A tyrosine at the end of a helix is the most distinctive residue of this site on a toxin from Enterobacterales. A loop follows it, and a nearby strand presents leucine, proline and valine side chains.

Target sequence: MKLTPLAQEDMESIYLYGLLNFGEEAAERYLSKLENTFSTIAQYRVGTERHEIGRGIYSLPVSSHVIFFLYEVDTVIIVRILHQSQDAVRHLRWI

Starting minibinder, 64 residues: MNIERAEELRKLLEEIYSFFIEQGEEGLADVIEDLYDAGFTEKDLEEYAAVALRMYESYRARLS

The predicted pose of the binder on its target:
Amino acid sequence: MKLTPLAQEDMESIYLYGLLNFGEEAAERYLSKLENTFSTIAQYRVGTERHEIGRGIYSLPVSSHVIFFLYEVDTVIIVRILHQSQDAVRHLRWI
Amino acid sequence: MNIERAEELRKLLEEIYSFFIEQGEEGLADVIEDLYDAGFTEKDLEEYAAVALRMYESYRARLS
């Protein structure tokens, strides 16, 4: 399982937001929840296909965010992690 | 929205959630709970129930 550079930035932004607003413990719990969800995606190869965003793009909701990912031969690529209020088409069209 | 269909799909998600809890799979149950909470329309619930069912079937296959 791999994260794109943008997905890594998304994780960092989510963590920083949580740290500043809810404290270290809450931010770490949420990060752990995201990582658990990545493991589930990799292990069970699930999600909803999002043809309108791009060919082969899948999504899965996690709390107030949505994980966007794609499948390669032997791995899963986490492309972005966007807040559910964000415009996924705008943020993912460059892919 | 067809309320009867939506209720049927929510019940399925609840059953799969309970199954994972009974198996001690809290992480998988959390994913099911997120699907349940994100399902507002019948279309959403159809998609999320399909995801949950695939997780359940894959999990069962690994127990054998």

All structures and binding effects described here were computed, not measured, and may be mistaken. Binder helices 2 and 3 faced the tyrosine, target Y44, and its surroundings. Each variant was made by mutating the current lead, the best binder up to that point.

## Variant 1

Three mutations came together: V to Y at position 31, E to S at 47 and R to N at 62. Binder V31 had rested on target T40 and E47 on target T48, while R62 touched target Q43 and hydrogen-bonded to its backbone. Predicted affinity decreased, and the variant could not be placed reliably on the target. Tyrosine may have been too bulky beside T40, though its effect was not isolated.

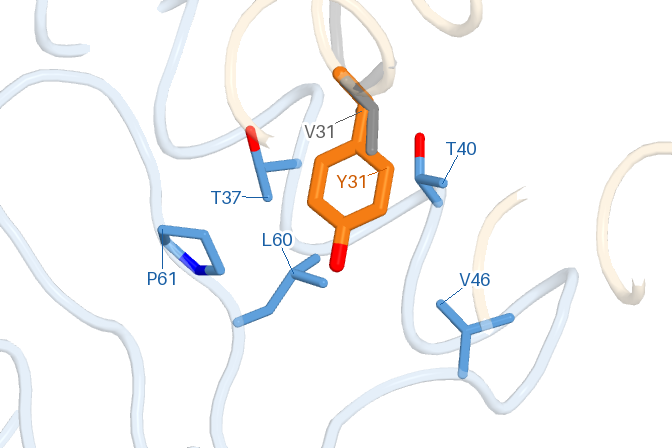
V to Y at position 31, overlaid on the lead's pose, with the old side chain gray, the new one orange and target residues including T40, L60 and P61 blue. Throughout, dashed lines are the polar contacts of just the one model drawn; the text goes by what most predictions agree on, which may be fewer bonds.

## Variant 2

A single mutation, Y to I at position 59, replaced a helix 3 ring that lay against target Y44. The calculation disfavored it and gave no dependable complex. A short, branched hydrocarbon may be a poor partner for the target tyrosine from this position.

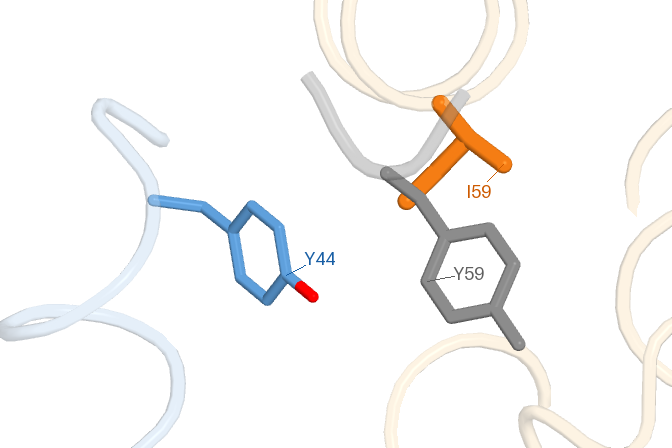
Y to I at position 59, beside target Y44.

## Variant 3

This variant combined L to I at position 28, A to L at 38 and Y to L at 59. Binder L28 and Y59 had both touched target Y44, and A38 had met target P61. It was predicted to bind more weakly, with an uncertain binding mode. Disturbed packing around Y44 and crowding at P61 were both plausible causes.

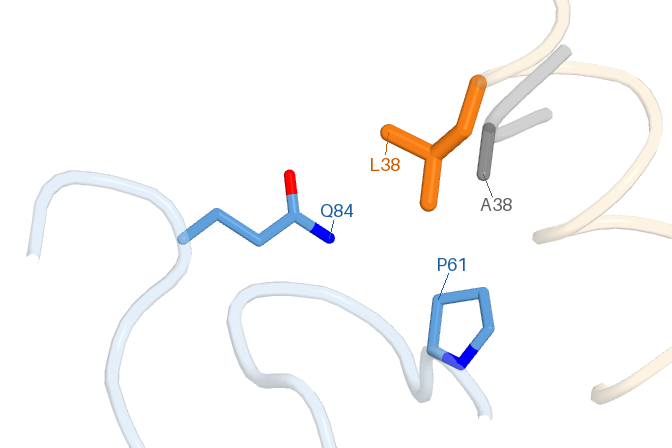
A to L at position 38, with target P61 and Q84.

## Variant 4

The mutations were V to L at position 31, R to K at 54 and R to I at 62. The valine had contacted target T40, and the arginines had hydrogen-bonded to the backbone of target G47 and Q43, respectively. Predicted affinity fell. No trustworthy structure emerged to explain why, although leucine might have fitted poorly in the space that held the smaller valine.

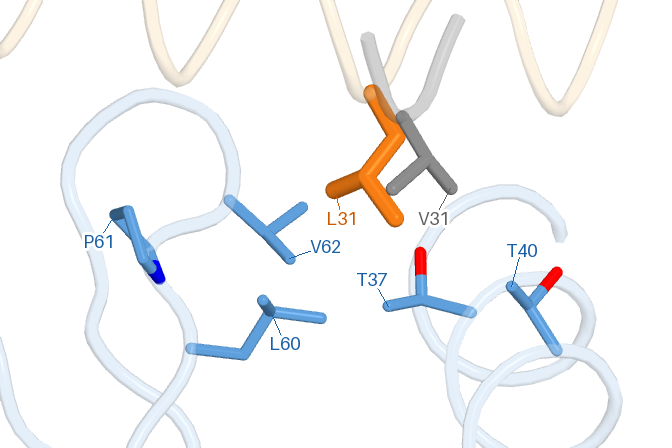
V to L at position 31, among target T37, T40, L60, P61 and V62.

## Variant 5

Here L to M at position 35 accompanied M to F at 55 and R to S at 62. The original residues had touched target P61, V46 and Q43, respectively. This combination was disfavored by the calculation, and its contacts remained unresolved. A rigid phenyl ring may have been hard to accommodate near V46, but either companion mutation could have contributed.

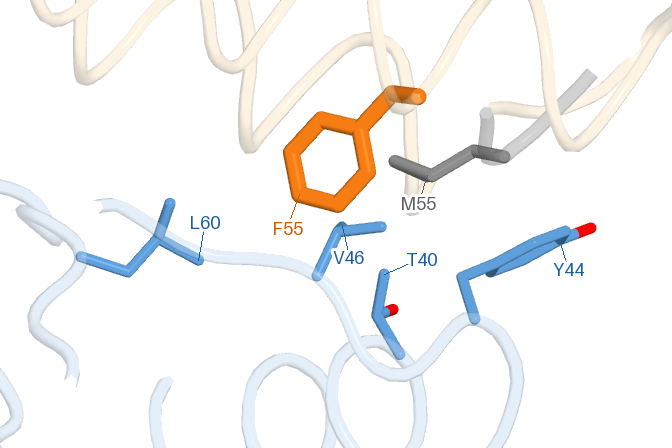
M to F at position 55, with target T40, Y44, V46 and L60.

## Variant 6

Binder residues lying against target Y44, P61 and T48 were changed, respectively, by L to H at position 28, L to F at 35 and E to T at 47. Predicted affinity decreased, and no convincing placement was found. One leucine had become more polar and the other bulkier, and either change could have upset the nonpolar face of helix 2.

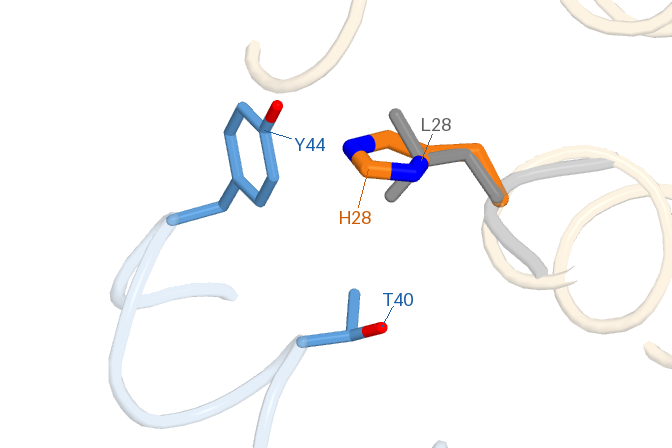
L to H at position 28, overlaid on the lead's pose near target T40 and Y44.

## Variant 7

L to I at position 28 was joined by E to T at 47 and R to Y at 62, altering partners of target Y44, T48 and Q43. The variant was predicted to bind more weakly, and its orientation was unclear. Isoleucine and threonine branch close to the backbone and generally suit helices less well than the residues they replaced, which offered one possible explanation.

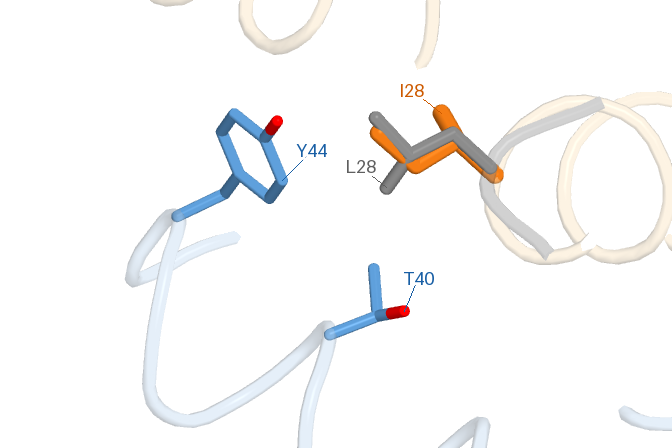
L to I at position 28, next to target T40 and Y44.

## Variant 8

V to Q at position 31 changed only the helix 2 valine resting on target T40. Predicted affinity fell, leaving the starting design as the current lead. The new contacts could not be assigned with confidence. Tyrosine, leucine and glutamine had all appeared here in disfavored variants, suggesting a preference for a compact nonpolar residue, although only glutamine was tested alone.

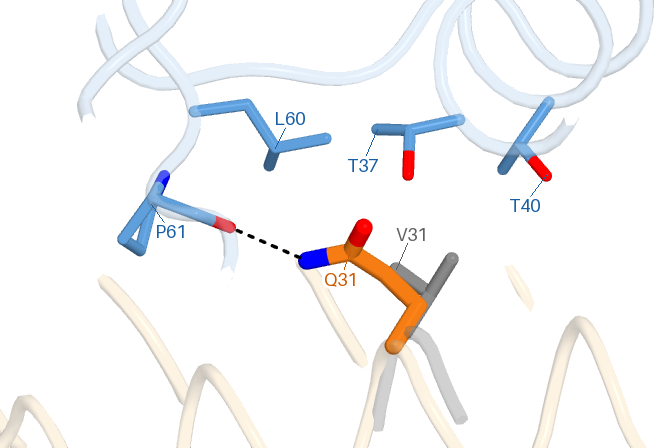
V to Q at position 31, with target T37, T40, L60 and P61.

## Variant 9

M to L at position 55 replaced a helix 3 methionine that touched target V46. Predicted affinity rose sharply, and this variant became the current lead.

Binder L55 reached target T40 and Y44 as well as V46, bridging the target's helix and the following loop. Leucine is about as large as methionine but less flexible, so it probably filled this junction with less loss of conformational freedom. The gain came despite looser packing of binder V51 against target V46 and of binder S58 against target Y44.

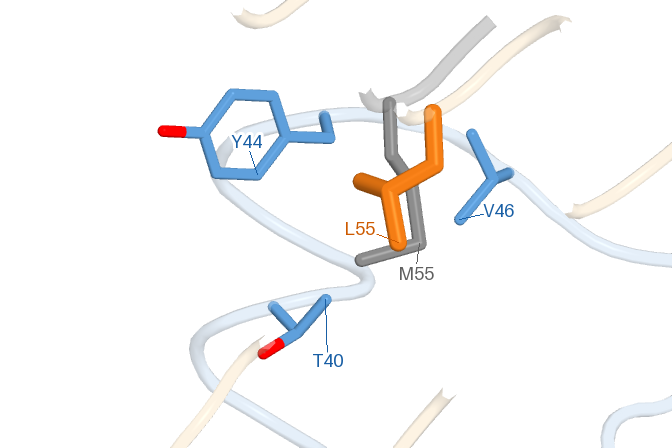
M to L at position 55, among target T40, Y44 and V46.

## Variant 10

One helical turn farther along, S to K at position 58 replaced a serine that only grazed target Y44. The calculation favored the mutation, and it was carried forward with L55.

Binder K58 lay along target Y44 and hydrogen-bonded to the backbone of Y44 and R45, while binder V51 regained its contact with target V46. Lysine probably helped in two ways: its hydrocarbon stem could cover the ring, and its amino group could reach the carbonyl oxygens that tend to be exposed where a helix ends.

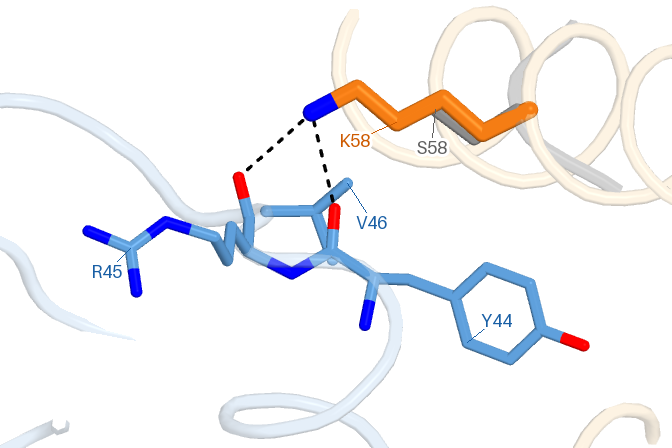
S to K at position 58, beside target Y44, R45 and V46.

## Variant 11

The mutations were D to S at position 34, L to F at 35 and Y to W at 48. Binder D34 had formed a salt bridge with target K33, touched V62 and hydrogen-bonded to the backbone of S63. Binder L35 and Y48 had both met target P61.

Predicted affinity decreased steeply, and no reliable complex remained. Serine lacks the charge for a salt bridge, and the larger rings may have crowded the proline, but these effects could not be separated.

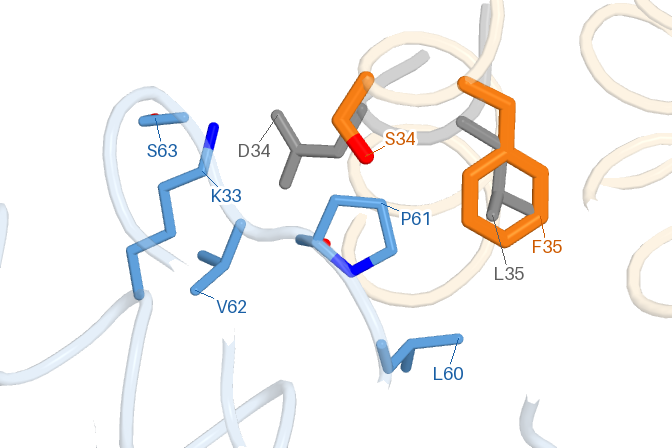
D to S at position 34 and L to F at 35, overlaid on the lead's pose with target K33 and L60 through S63.

## Variant 12

This variant carried L to I at position 28, D to V at 34 and R to Q at 62. In the current lead, L28 touched target T40 and Y44, D34 engaged target K33, V62 and S63, and R62 met target Q43 and Y44. It was predicted to bind far more weakly, with no settled geometry. Valine can make neither of aspartate's polar interactions. Both large losses thus involved D34, suggesting an anchoring role without proving it.

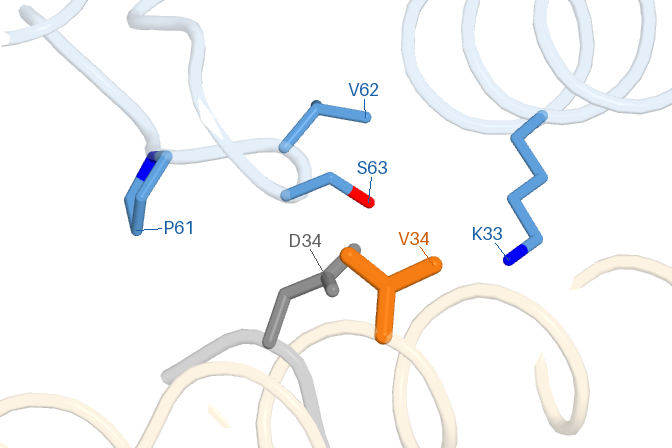
D to V at position 34, with target K33, P61, V62 and S63.

## Variant 13

G to V at position 27 was combined with Y to N at 48 and R to D at 54. The backbone of binder G27 had hydrogen-bonded to target N36, Y48 had rested on target P61, and R54 had hydrogen-bonded to the backbone of target G47. Predicted affinity increased, and all three mutations entered the current lead.

Binder V27 now lay against target N36, D54 met target V46, and N48 just brushed target T48. Binder V51 gained a contact with T48, while L55 lost its contact with target T40. Valine may have added packing surface that glycine lacked, and the smaller residues may have let helix 3 settle against the loop. No single mutation could be credited.

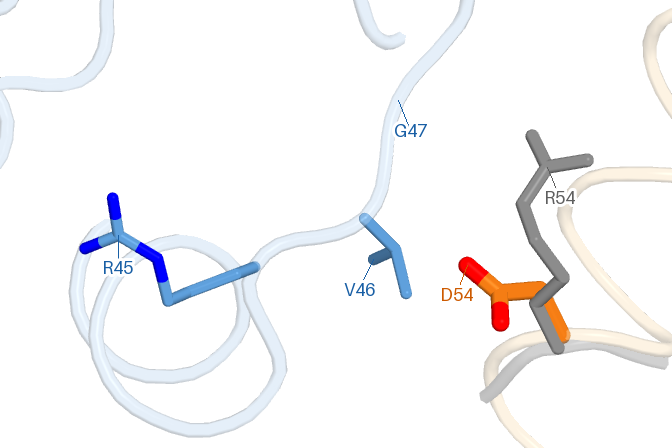
R to D at position 54, near target R45, V46 and G47.

## Variant 14

R to E at position 62 reversed the charge of a side chain touching target Q43 and Y44. Predicted affinity was essentially unchanged, and the current lead kept arginine. Binder E62 retained only the Y44 contact, suggesting that neither the positive charge nor the Q43 contact mattered much in this background.

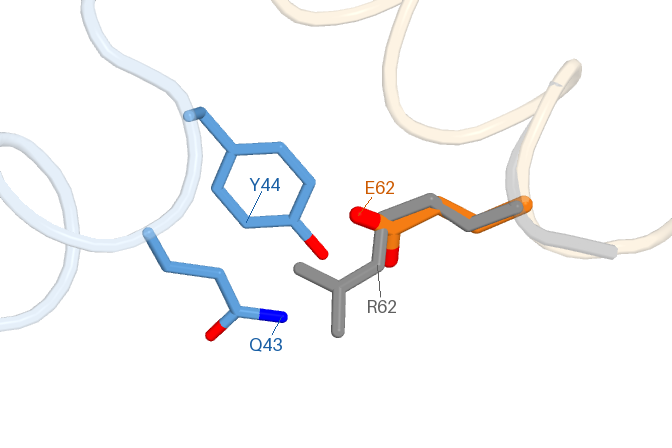
R to E at position 62, with target Q43 and Y44.

## Variant 15

V to I at position 51 enlarged a residue nestled against target V46, G47 and T48. The mutation was disfavored by the calculation and was not retained. Binder I51 touched only G47, and binder E47 lost its contact with target T48. The extra carbon probably held helix 3 away from the loop, showing how a larger side chain can reduce packing.

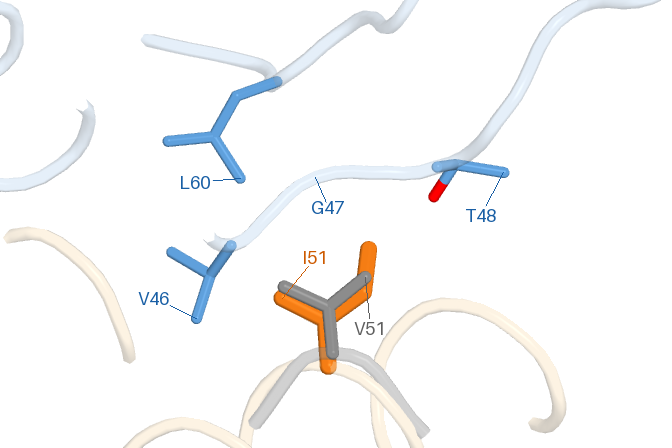
V to I at position 51, beside target V46, G47, T48 and L60.

## Variant 16

Y to E at position 59 exchanged the ring lying against target Y44 for an acidic side chain. Predicted affinity held about steady, so tyrosine stayed. Binder E59 still touched Y44 and added a hydrogen bond to it, but L28 parted from target T40, and R62 from target Q43 and Y44. The new bond may have offset those losses, a compensation unavailable to isoleucine or leucine.

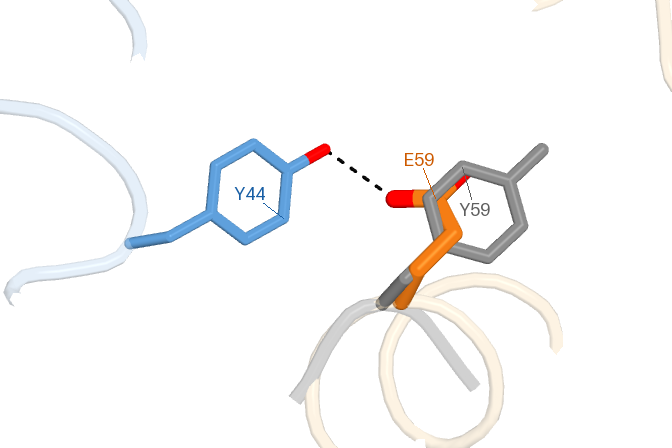
Y to E at position 59, next to target Y44.

## The final design and the site's preferences

Variant 13 was the best design overall and was predicted to bind far more tightly than the start. It carried G to V at position 27, Y to N at 48, R to D at 54, M to L at 55 and S to K at 58.

Final sequence: MNIERAEELRKLLEEIYSFFIEQGEEVLADVIEDLYDAGFTEKDLEENAAVALDLYEKYRARLS

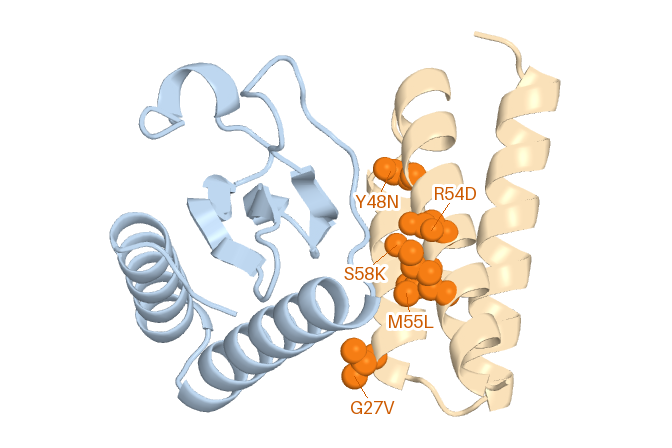
The final complex, with the target pale blue, the binder pale orange and side chains that differ from the start as orange spheres.

The predictions favored a binder that surrounded target Y44. The clearest evidence supported leucine at binder position 55, against the tyrosine, and lysine at 58, long enough to lie along it and bond to the target backbone. Binder L28, Y59 and R62 completed this cluster. Positions 59 and 62 each tolerated glutamate, whereas isoleucine at 59 was disfavored in the starting background.

Elsewhere, the calculation favored compact valines at binder position 31, against target T40, and at 51, against the loop from V46 to T48. Combined mutations gave less direct support for aspartate at 34, paired with target K33 and the S63 backbone, and for modest nonpolar residues at 35 and 38 over target P61. Binder V27, N48 and D54 were favored only as a set, and E47 formed a salt bridge with target R50 in the final model. The predictions argued against enlarging position 51, placing longer or polar residues at 31 and, more tentatively, introducing aromatic rings at 35 or 55 or removing the carboxylate at 34.